# Reading a nanobody's grip on a DUF4440 domain

The target is a DUF4440 domain-containing protein from *Streptomyces*: MTHSPTLPPAATPGEAPTVELAEAAWLEAMTAGPDPMRPLLHPECVVVHSPVGRIDGVDAFLEHTARMGRITEIEAFDVTVQRFDGVAIVSCLQEMHIVYIPDATPFVVQAAVTRVWVPDGDGWLLAHMQLARRQPPG

The starting nanobody, numbered sequentially along the chain shown: QVQLVESGGGLVQPGGSLRLSCVASGFTGYPLSTNWFRQAPGKEREFVAGVLFIIDYTYYADSVKGRFTVSRDDAKNTVYLQMNSLKPEDTGVYYCKRRELGVPEPLWGQGTQVTVSS

Backbone model:
Amino acid sequence: MTHSPTLPPAATPGEAPTVELAEAAWLEAMTAGPDPMRPLLHPECVVVHSPVGRIDGVDAFLEHTARMGRITEIEAFDVTVQRFDGVAIVSCLQEMHIVYIPDATPFVVQAAVTRVWVPDGDGWLLAHMQLARRQPPG
Amino acid sequence: QVQLVESGGGLVQPGGSLRLSCVASGFTGYPLSTNWFRQAPGKEREFVAGVLFIIDYTYYADSVKGRFTVSRDDAKNTVYLQMNSLKPEDTGVYYCKRRELGVPEPLWGQGTQVTVSS
């Protein structure tokens, strides 16, 4: 008798079991809104919001995201993961499709992004993120 | 053969309850999320509720918060939508959408009809 592959066990709430899964969870959470982002964020997470010239903690970042609009699509590409003892650093290029409140104005935000993940139990929490606007080549 | 099949829809009176099922079969990847959407005639498809599998986290549209509950049965590869205190404005075709790690396109079911009327 052969067994079909089963789903991996669900991670503990607020924890993703690998940094690659944490990245996937983060991108999914961004399109779902600020509610599912919060359990992925370290309570001391810092977001460097370079276009607005602010350094935000968790609450300020989530409040801004909730008032900004809805991210309808997000793609991360050219992804690099560096693993060190106690930290993983993810660097990528990112395209976000946003519909801004109140006028439903569509924009595409193109960024170079750094996300720093730290261990928490058997999973990972986002401890730092920086976004820099970019112009794609060509 | 990857399939995503919704079931459990039907006709119910206002204030009633239904439980929808979203059964996944043929998947070989790691599941990321399942989200429920609905579409009333002549309207855009709208988000209802979802689960982010990796961290076992459920989330809801404001219009259904407190009335609808998402749950999962991993052994059956099934996500449920428990719909309580149903209103006529909940009427529509309900779809589930599933994403898996490393699969660029999400998978959609064919939908199940929910009708709430007196």

No measured affinity stands behind any verdict here; structures and outcomes alike are computed predictions.

## 1. p.Ile55Val

I wonder whether you can tell me: does p.Ile55Val, in CDR2, make the starting nanobody, our first incumbent, a weaker binder of the target?

Yes, a weaker binder, by prediction, so the incumbent stays. The binder's Ile55 packs on target residues Gly14, Glu15, Ala16, Pro39 and Leu40. Val55 keeps only Pro39. Valine is just as greasy but smaller, and the likely cost is that lost reach.

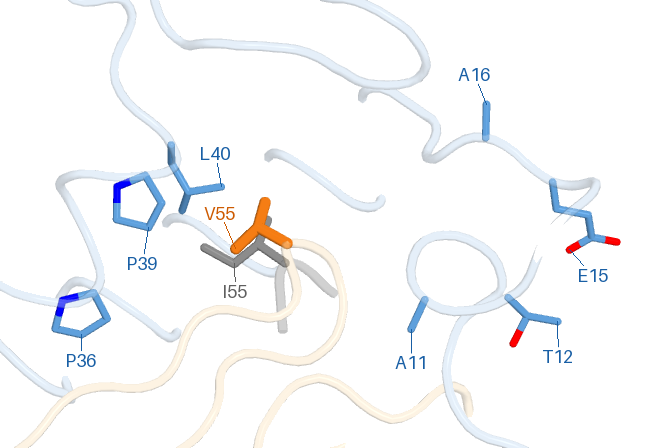
Close-up of p.Ile55Val, with the old side chain gray, the new one orange and target residues, including Pro39 and Leu40, blue. Here and below, any dashes link polar atoms that lie close in one sampled model; the description keeps to bonds found in a majority of the models.

## 2. p.Leu32Arg

If p.Leu32Arg, in CDR1, were the only difference from the incumbent, would binding remain the same?

No, it is predicted to decrease, and by a wide margin. The incumbent is kept. The binder's Leu32 packs on the target's Glu28. You might expect arginine to welcome an acid, yet the model finds no trustworthy placement for this candidate. Perhaps a longer, charged side chain does not suit the space that leucine fills.

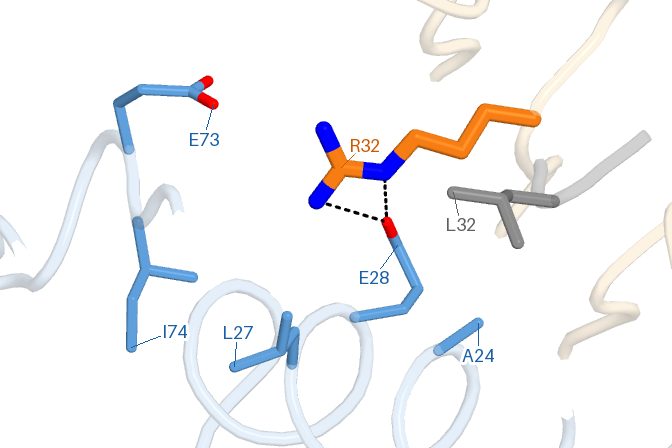
Close-up of p.Leu32Arg near the target's Ala24, Glu28 and Glu73.

## 3. p.Tyr30Val, p.Leu32Phe and p.Thr58Glu

Two mutations fall in CDR1 and one in CDR2. Would p.Tyr30Val, p.Leu32Phe and p.Thr58Glu together tighten or loosen the grip on the target?

Loosen it, the prediction says, and severely; the incumbent stands. In it, the binder's Tyr30 packs on the target's Pro8 and Leu21, and Leu32 on Glu28, while Thr58 has no lasting contact. The candidate's pose is too uncertain to read new contacts from. One suspicion is the new negative charge of Glu58, since neighbouring Tyr57 sits against the target's acidic Asp35. But three changes came together, and none can be singled out.

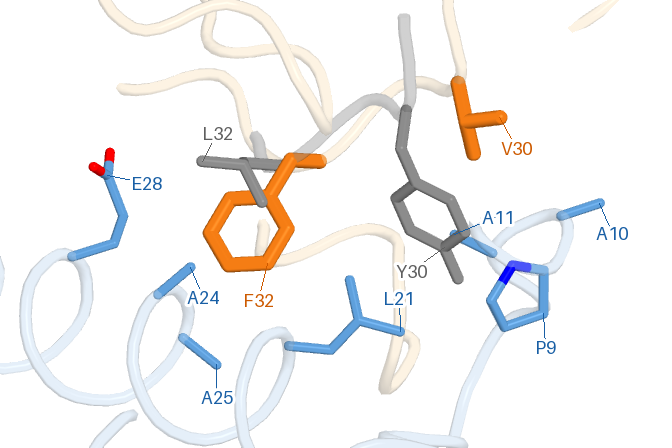
Close-up of p.Leu32Phe and p.Tyr30Val near the target's Leu21, Ala24 and Glu28.

## 4. p.Leu52Val, p.Phe53Leu and p.Tyr59Pro

Now three mutations in CDR2. What do p.Leu52Val, p.Phe53Leu and p.Tyr59Pro do, together, to affinity for the target?

They lower it greatly, according to the model, and the incumbent remains. The binder's Leu52 packs on the target's Ala25 and Glu28, and Tyr59 on Ala32 and Pro36; Phe53 only grazes Ala10. No dependable arrangement emerges for the replacements. Proline cannot supply tyrosine's broad aromatic ring, which may be part of the loss, though the set cannot tell us how much.

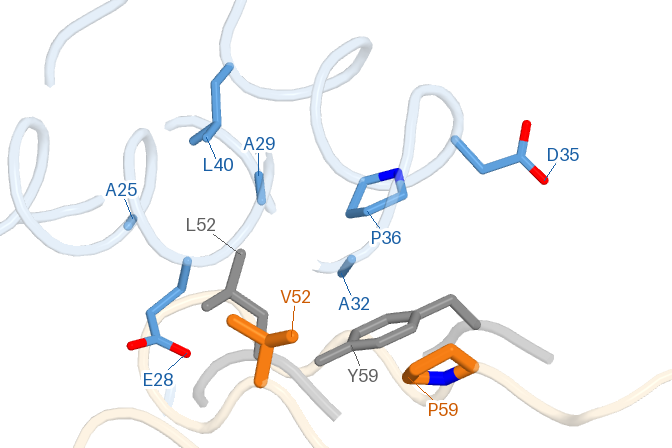
Close-up of p.Leu52Val and p.Tyr59Pro near the target's Ala25, Glu28, Ala32 and Pro36.

## 5. p.Phe53Ile, p.Tyr57Met and p.Tyr59Ile

Suppose p.Phe53Ile, p.Tyr57Met and p.Tyr59Ile go into CDR2, replacing three aromatics. Is the complex with the target more or less stable?

Far less stable, as predicted, so nothing is carried forward. In the incumbent, the binder's Tyr57 hydrogen-bonds to the target's Asp35, at both side chain and backbone, and packs on Asp35, Pro36 and Pro39. Tyr59 covers Ala32 and Pro36. The candidate's own pose is unreliable. Methionine and isoleucine have neither tyrosine's ring nor its hydroxyl, which plausibly hurts, but the blame stays shared.

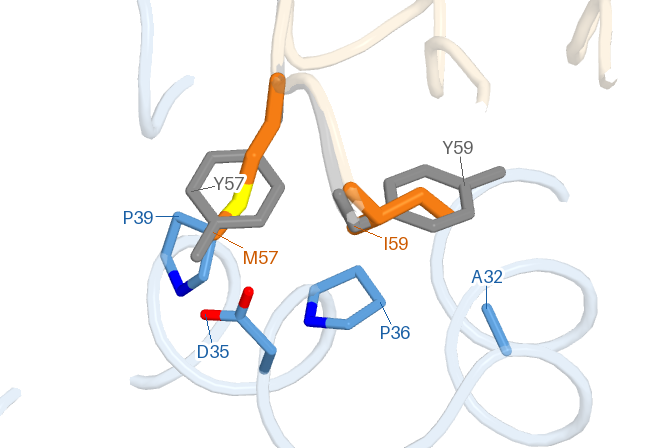
Close-up of p.Tyr57Met and p.Tyr59Ile, the variant laid onto the earlier design's pose, near the target's Asp35, Pro36 and Pro39.

## 6. p.Leu52Phe

Might you tell me whether p.Leu52Phe, a single CDR2 mutation, makes the incumbent a weaker binder of the target?

Yes, much weaker, by prediction, and the incumbent holds its place. The binder's Leu52 rests on the target's Ala25 and Glu28, and the model cannot settle where Phe52 would go. Both residues are greasy, so polarity is not the issue; phenylalanine's greater bulk may be.

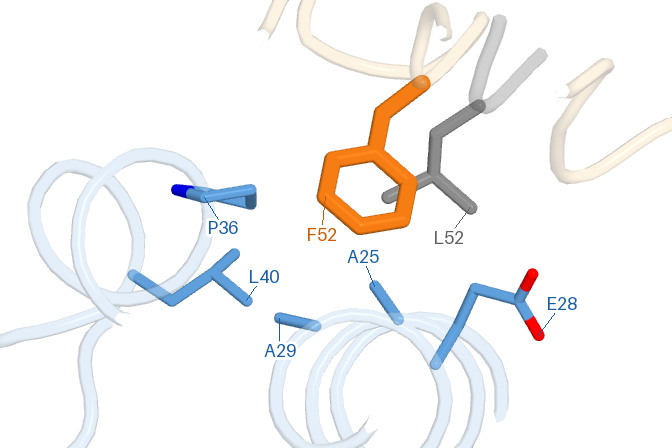
Close-up of p.Leu52Phe near the target's Ala25, Glu28 and Leu40.

## 7. p.Tyr30Ile, p.Phe53Tyr and p.Leu101Phe

One mutation lies in each CDR. If p.Tyr30Ile, p.Phe53Tyr and p.Leu101Phe were the only differences from the incumbent, would binding remain the same?

No, it is predicted to increase, and this candidate becomes the incumbent. The binder's Ile30 still packs on the target's Pro8 and Leu21, and adds Pro9. Leu101 had only brushed Leu21 and Ala24; Phe101 packs on both, and on Glu20. Tyr53 finds no lasting contact. The pose shifts too: the binder's Asn35 gains a hydrogen bond to the target's Glu28, while Pro31 and Asp74 both lose Leu7. The larger aromatic surface at 101 probably helps, though the trio was never separated.

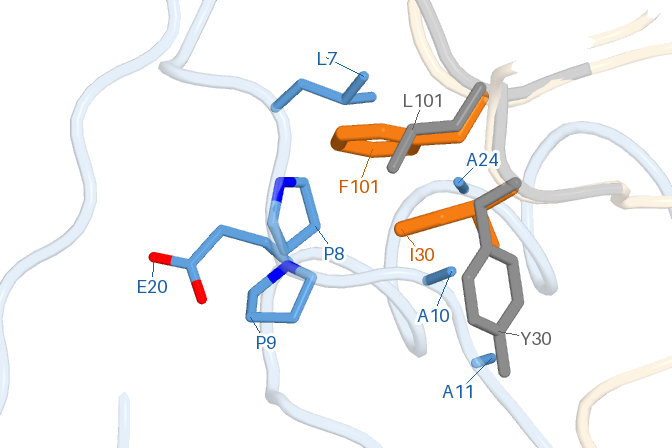
Close-up of p.Tyr30Ile and p.Leu101Phe, the old binder laid onto the new pose, near the target's Pro8, Pro9, Glu20 and Ala24.

## 8. p.Ser33Thr

From here we compare with the new incumbent. Would p.Ser33Thr, in CDR1, tighten or loosen the grip on the target?

Loosen it, by prediction, so the mutation is dropped. The binder's Ser33 hydrogen-bonds to the target's Glu28 and packs on it, and Thr33 does both as well. The losses are next door: after a shift in pose, the binder's Asn35 no longer hydrogen-bonds to Glu28, and Leu52 no longer packs on it. Threonine's extra bulk may be enough to disturb this crowded spot.

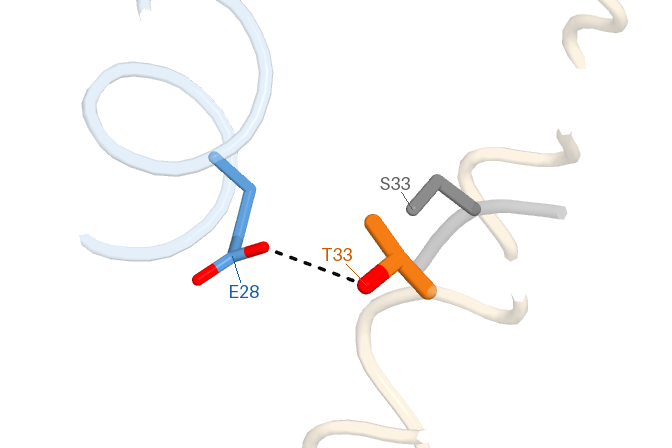
Close-up of p.Ser33Thr beside the target's Glu28.

## 9. p.Ser33Ile, p.Ile55Leu and p.Tyr59Phe

What do p.Ser33Ile in CDR1, with p.Ile55Leu and p.Tyr59Phe in CDR2, do to affinity for the target?

They lower it a great deal, the model predicts, and the incumbent stays. There, the binder's Ser33 hydrogen-bonds to the target's Glu28, Ile55 packs on Pro39 and Leu40, and Tyr59 on Ala32, Asp35 and Pro36. The candidate yields no pose worth trusting. Isoleucine's side chain cannot hydrogen-bond to Glu28, a likely handicap, but the three effects cannot be disentangled.

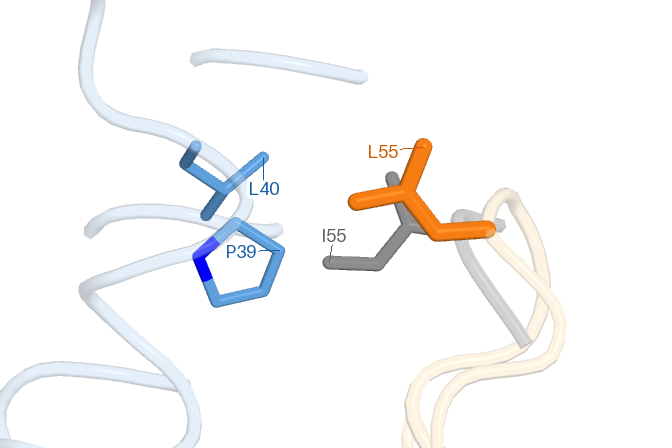
Close-up of p.Ile55Leu near the target's Pro39 and Leu40.

## 10. p.Ile30Pro, p.Ile54Val and p.Pro104Lys

With p.Ile30Pro in CDR1, p.Ile54Val in CDR2 and p.Pro104Lys in CDR3, is the complex with the target more or less stable?

About equally stable, by prediction, and the incumbent is retained. The binder's Ile30 had packed on the target's Pro8, Pro9 and Leu21; Pro30 holds nothing steadily. Residue 54 trades Ala25 for Ala16 and keeps Leu21. Lys104 forms a salt bridge with the target's Glu75, where Pro104 had no steady contact. In the shifted pose, the binder's Ile55 also picks up Gly14, Glu15 and Ala16. Gains and losses seem to offset one another.

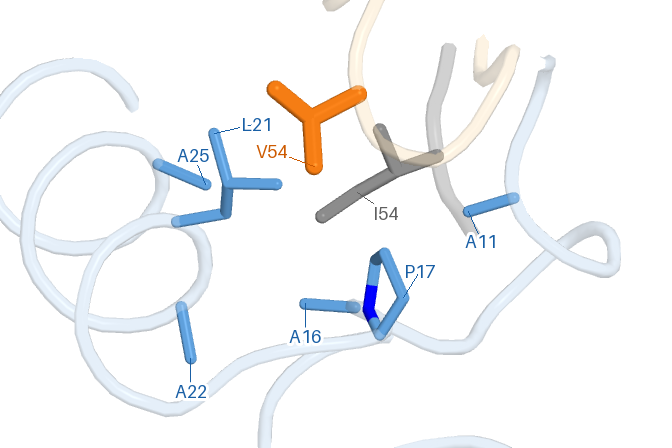
Close-up of p.Ile54Val near the target's Ala16, Leu21 and Ala25.

## 11. p.Leu32Met

Could you tell me whether p.Leu32Met, a greasy-for-greasy mutation in CDR1, makes the incumbent a weaker binder of the target?

Yes, far weaker, as computed, so Leu32 stays. In this incumbent, the binder's Leu32 packs on the target's Ala24. Met32 has no placement the model can stand behind. Greasiness alone evidently does not satisfy the prediction; methionine's longer, unbranched shape may fit poorly.

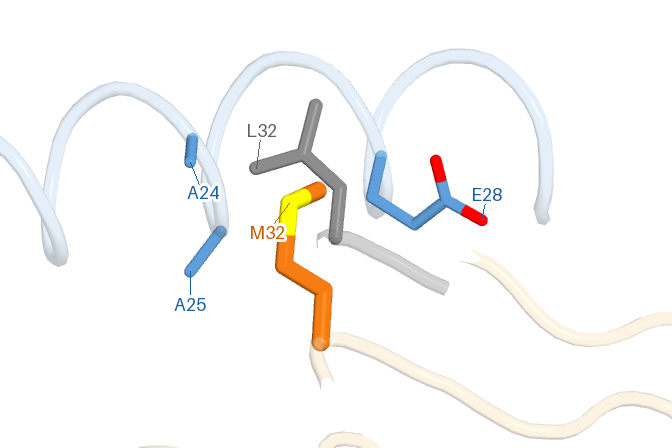
Close-up of p.Leu32Met near the target's Ala24, Ala25 and Glu28.

## 12. p.Ser33Ala, p.Leu52Trp and p.Ile55Met

If p.Ser33Ala in CDR1, and p.Leu52Trp and p.Ile55Met in CDR2, were the only differences from the incumbent, would binding remain the same?

No, it would fall sharply, by prediction, and the incumbent survives. The binder's Ser33 holds the target's Glu28, Leu52 packs on Ala25 and Glu28, and Ile55 on Pro39 and Leu40. None of the new contacts can be read with any assurance. Tryptophan is much larger than leucine, and bulk at 52 is a fair suspect, though not an isolated one.

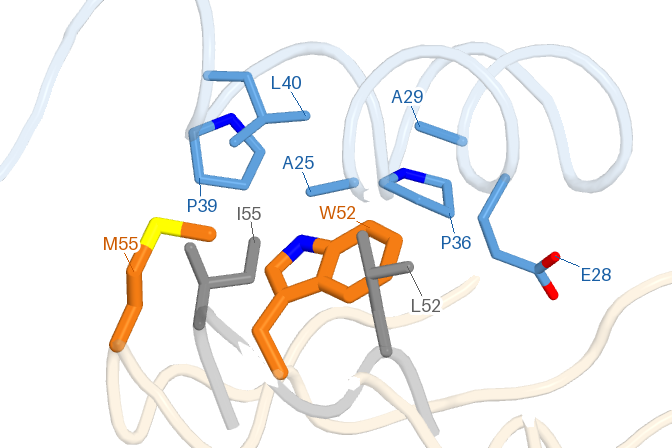
Close-up of p.Leu52Trp and p.Ile55Met near the target's Ala25, Glu28, Pro39 and Leu40.

## 13. p.Tyr57Asn, p.Tyr59Phe and p.Arg99Tyr

Would p.Tyr57Asn and p.Tyr59Phe in CDR2, plus p.Arg99Tyr in CDR3, tighten or loosen the grip on the target?

Loosen it drastically, the model expects; the incumbent is unchanged. In it, the binder's Arg99 makes a salt bridge with the target's Glu28, Tyr57 hydrogen-bonds to Asp35, and Tyr59 packs on Ala32, Asp35 and Pro36. The candidate's pose is not dependable. Tyrosine carries no positive charge to pair with Glu28, a probable loss, but it arrives with two others.

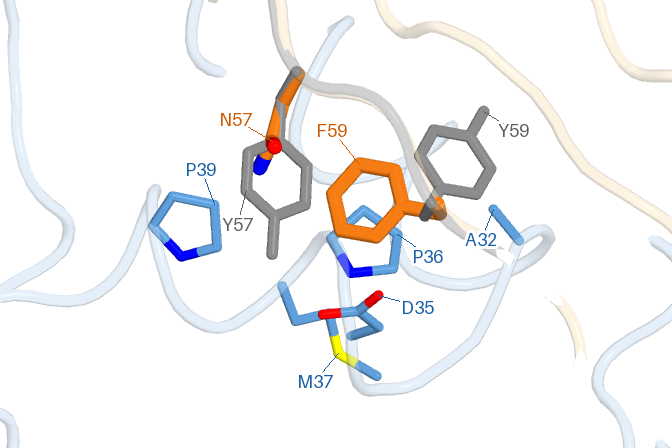
Close-up of p.Tyr59Phe and p.Tyr57Asn, the variant laid onto the earlier design's pose, near the target's Ala32, Asp35, Pro36 and Pro39.

## 14. p.Ser33Arg

What does p.Ser33Arg, a lone CDR1 mutation facing an acid, do to affinity for the target?

It lowers it greatly, by prediction, and the incumbent stays. The contacts alone would hardly tell you so: the binder's Arg33 gains a salt bridge with the target's Glu28, packs on Ala32 and hydrogen-bonds to Thr31. But the pose shifts. The binder's Asn35 loses its hydrogen bond to Glu28, Leu52 loses Ala25 and Tyr59 loses Pro36, though Leu52 gains Ala29 and Pro36. Arginine's size may upset more than its charge repays.

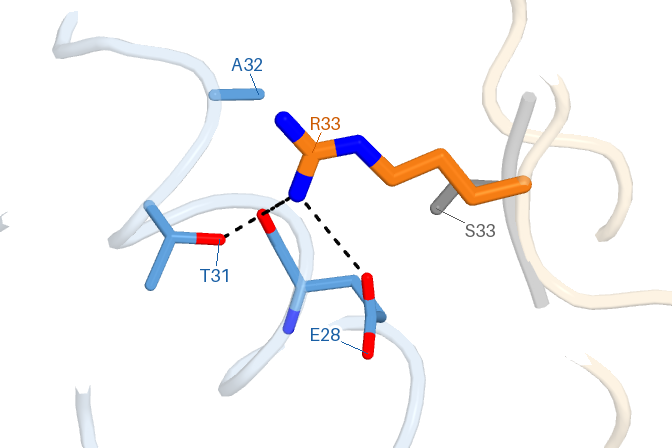
Close-up of p.Ser33Arg near the target's Glu28, Thr31 and Ala32.

## 15. p.Ile55Val, on the current incumbent

We have met this CDR2 mutation before, in a different background. With p.Ile55Val in the present incumbent, is the complex with the target more or less stable?

More stable, by prediction, and the candidate becomes the incumbent. The binder's Ile55 now packs only on the target's Pro39 and Leu40, and Val55 keeps Pro39. In the starting design the same swap gave up four contacts; here it gives up one, so the smaller side chain may simply have less to lose. Why it gains, amid a shift in pose, the contacts do not say.

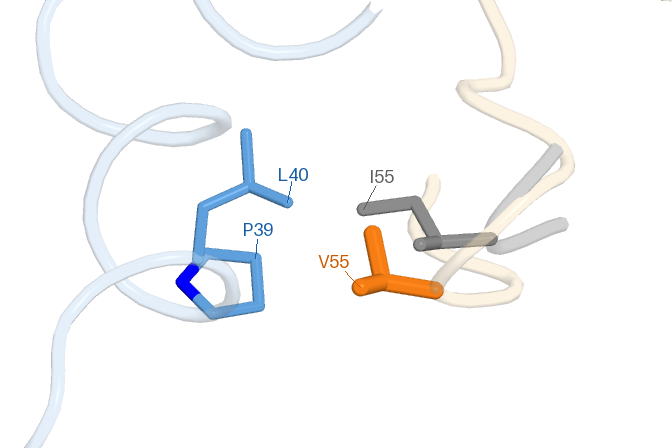
Close-up of p.Ile55Val near the target's Pro39 and Leu40.

## The final design

This last incumbent is the overall best, predicted to bind far more strongly than the start. It carries p.Tyr30Ile, p.Phe53Tyr, p.Ile55Val and p.Leu101Phe, and its modelled interface is only moderately certain.

The final nanobody: QVQLVESGGGLVQPGGSLRLSCVASGFTGIPLSTNWFRQAPGKEREFVAGVLYIVDYTYYADSVKGRFTVSRDDAKNTVYLQMNSLKPEDTGVYYCKRREFGVPEPLWGQGTQVTVSS

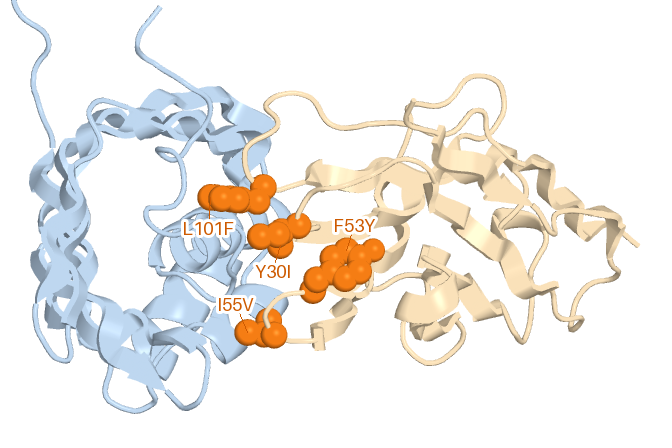
The whole final complex, with the target pale blue, the binder pale orange and the side chains that differ from the start as orange spheres.

## What does this target want from a binder?

The predictions favor answering the target's Glu28 with a positive charge and small polar groups: the binder's Arg99, Ser33 and Asn35. Keep Ser33 small, since threonine and arginine each hurt on their own. Arg99 was replaced only within a set, and Asn35 never.

Beside that acid, they favor leucine at 32 and 52. Arginine and methionine fail alone at 32, as does phenylalanine at 52, so match the shape as well as the greasiness.

For the target's Asp35 and Pro36, keep tyrosines at 57 and 59; every set that replaced them did badly, though never singly. Around the target's Leu21, a greasy residue at 54 and phenylalanine at 101 look useful, the latter credited only as part of a trio. Position 30 seems more forgiving: isoleucine appears in the final design, and proline in a set that broke even.

At 55, valine is favored against Pro39, but only in the later background. So retest a rejected mutation once its surroundings change, and avoid bulk or new charge in the tightly packed centre, even where an acid seems to invite it.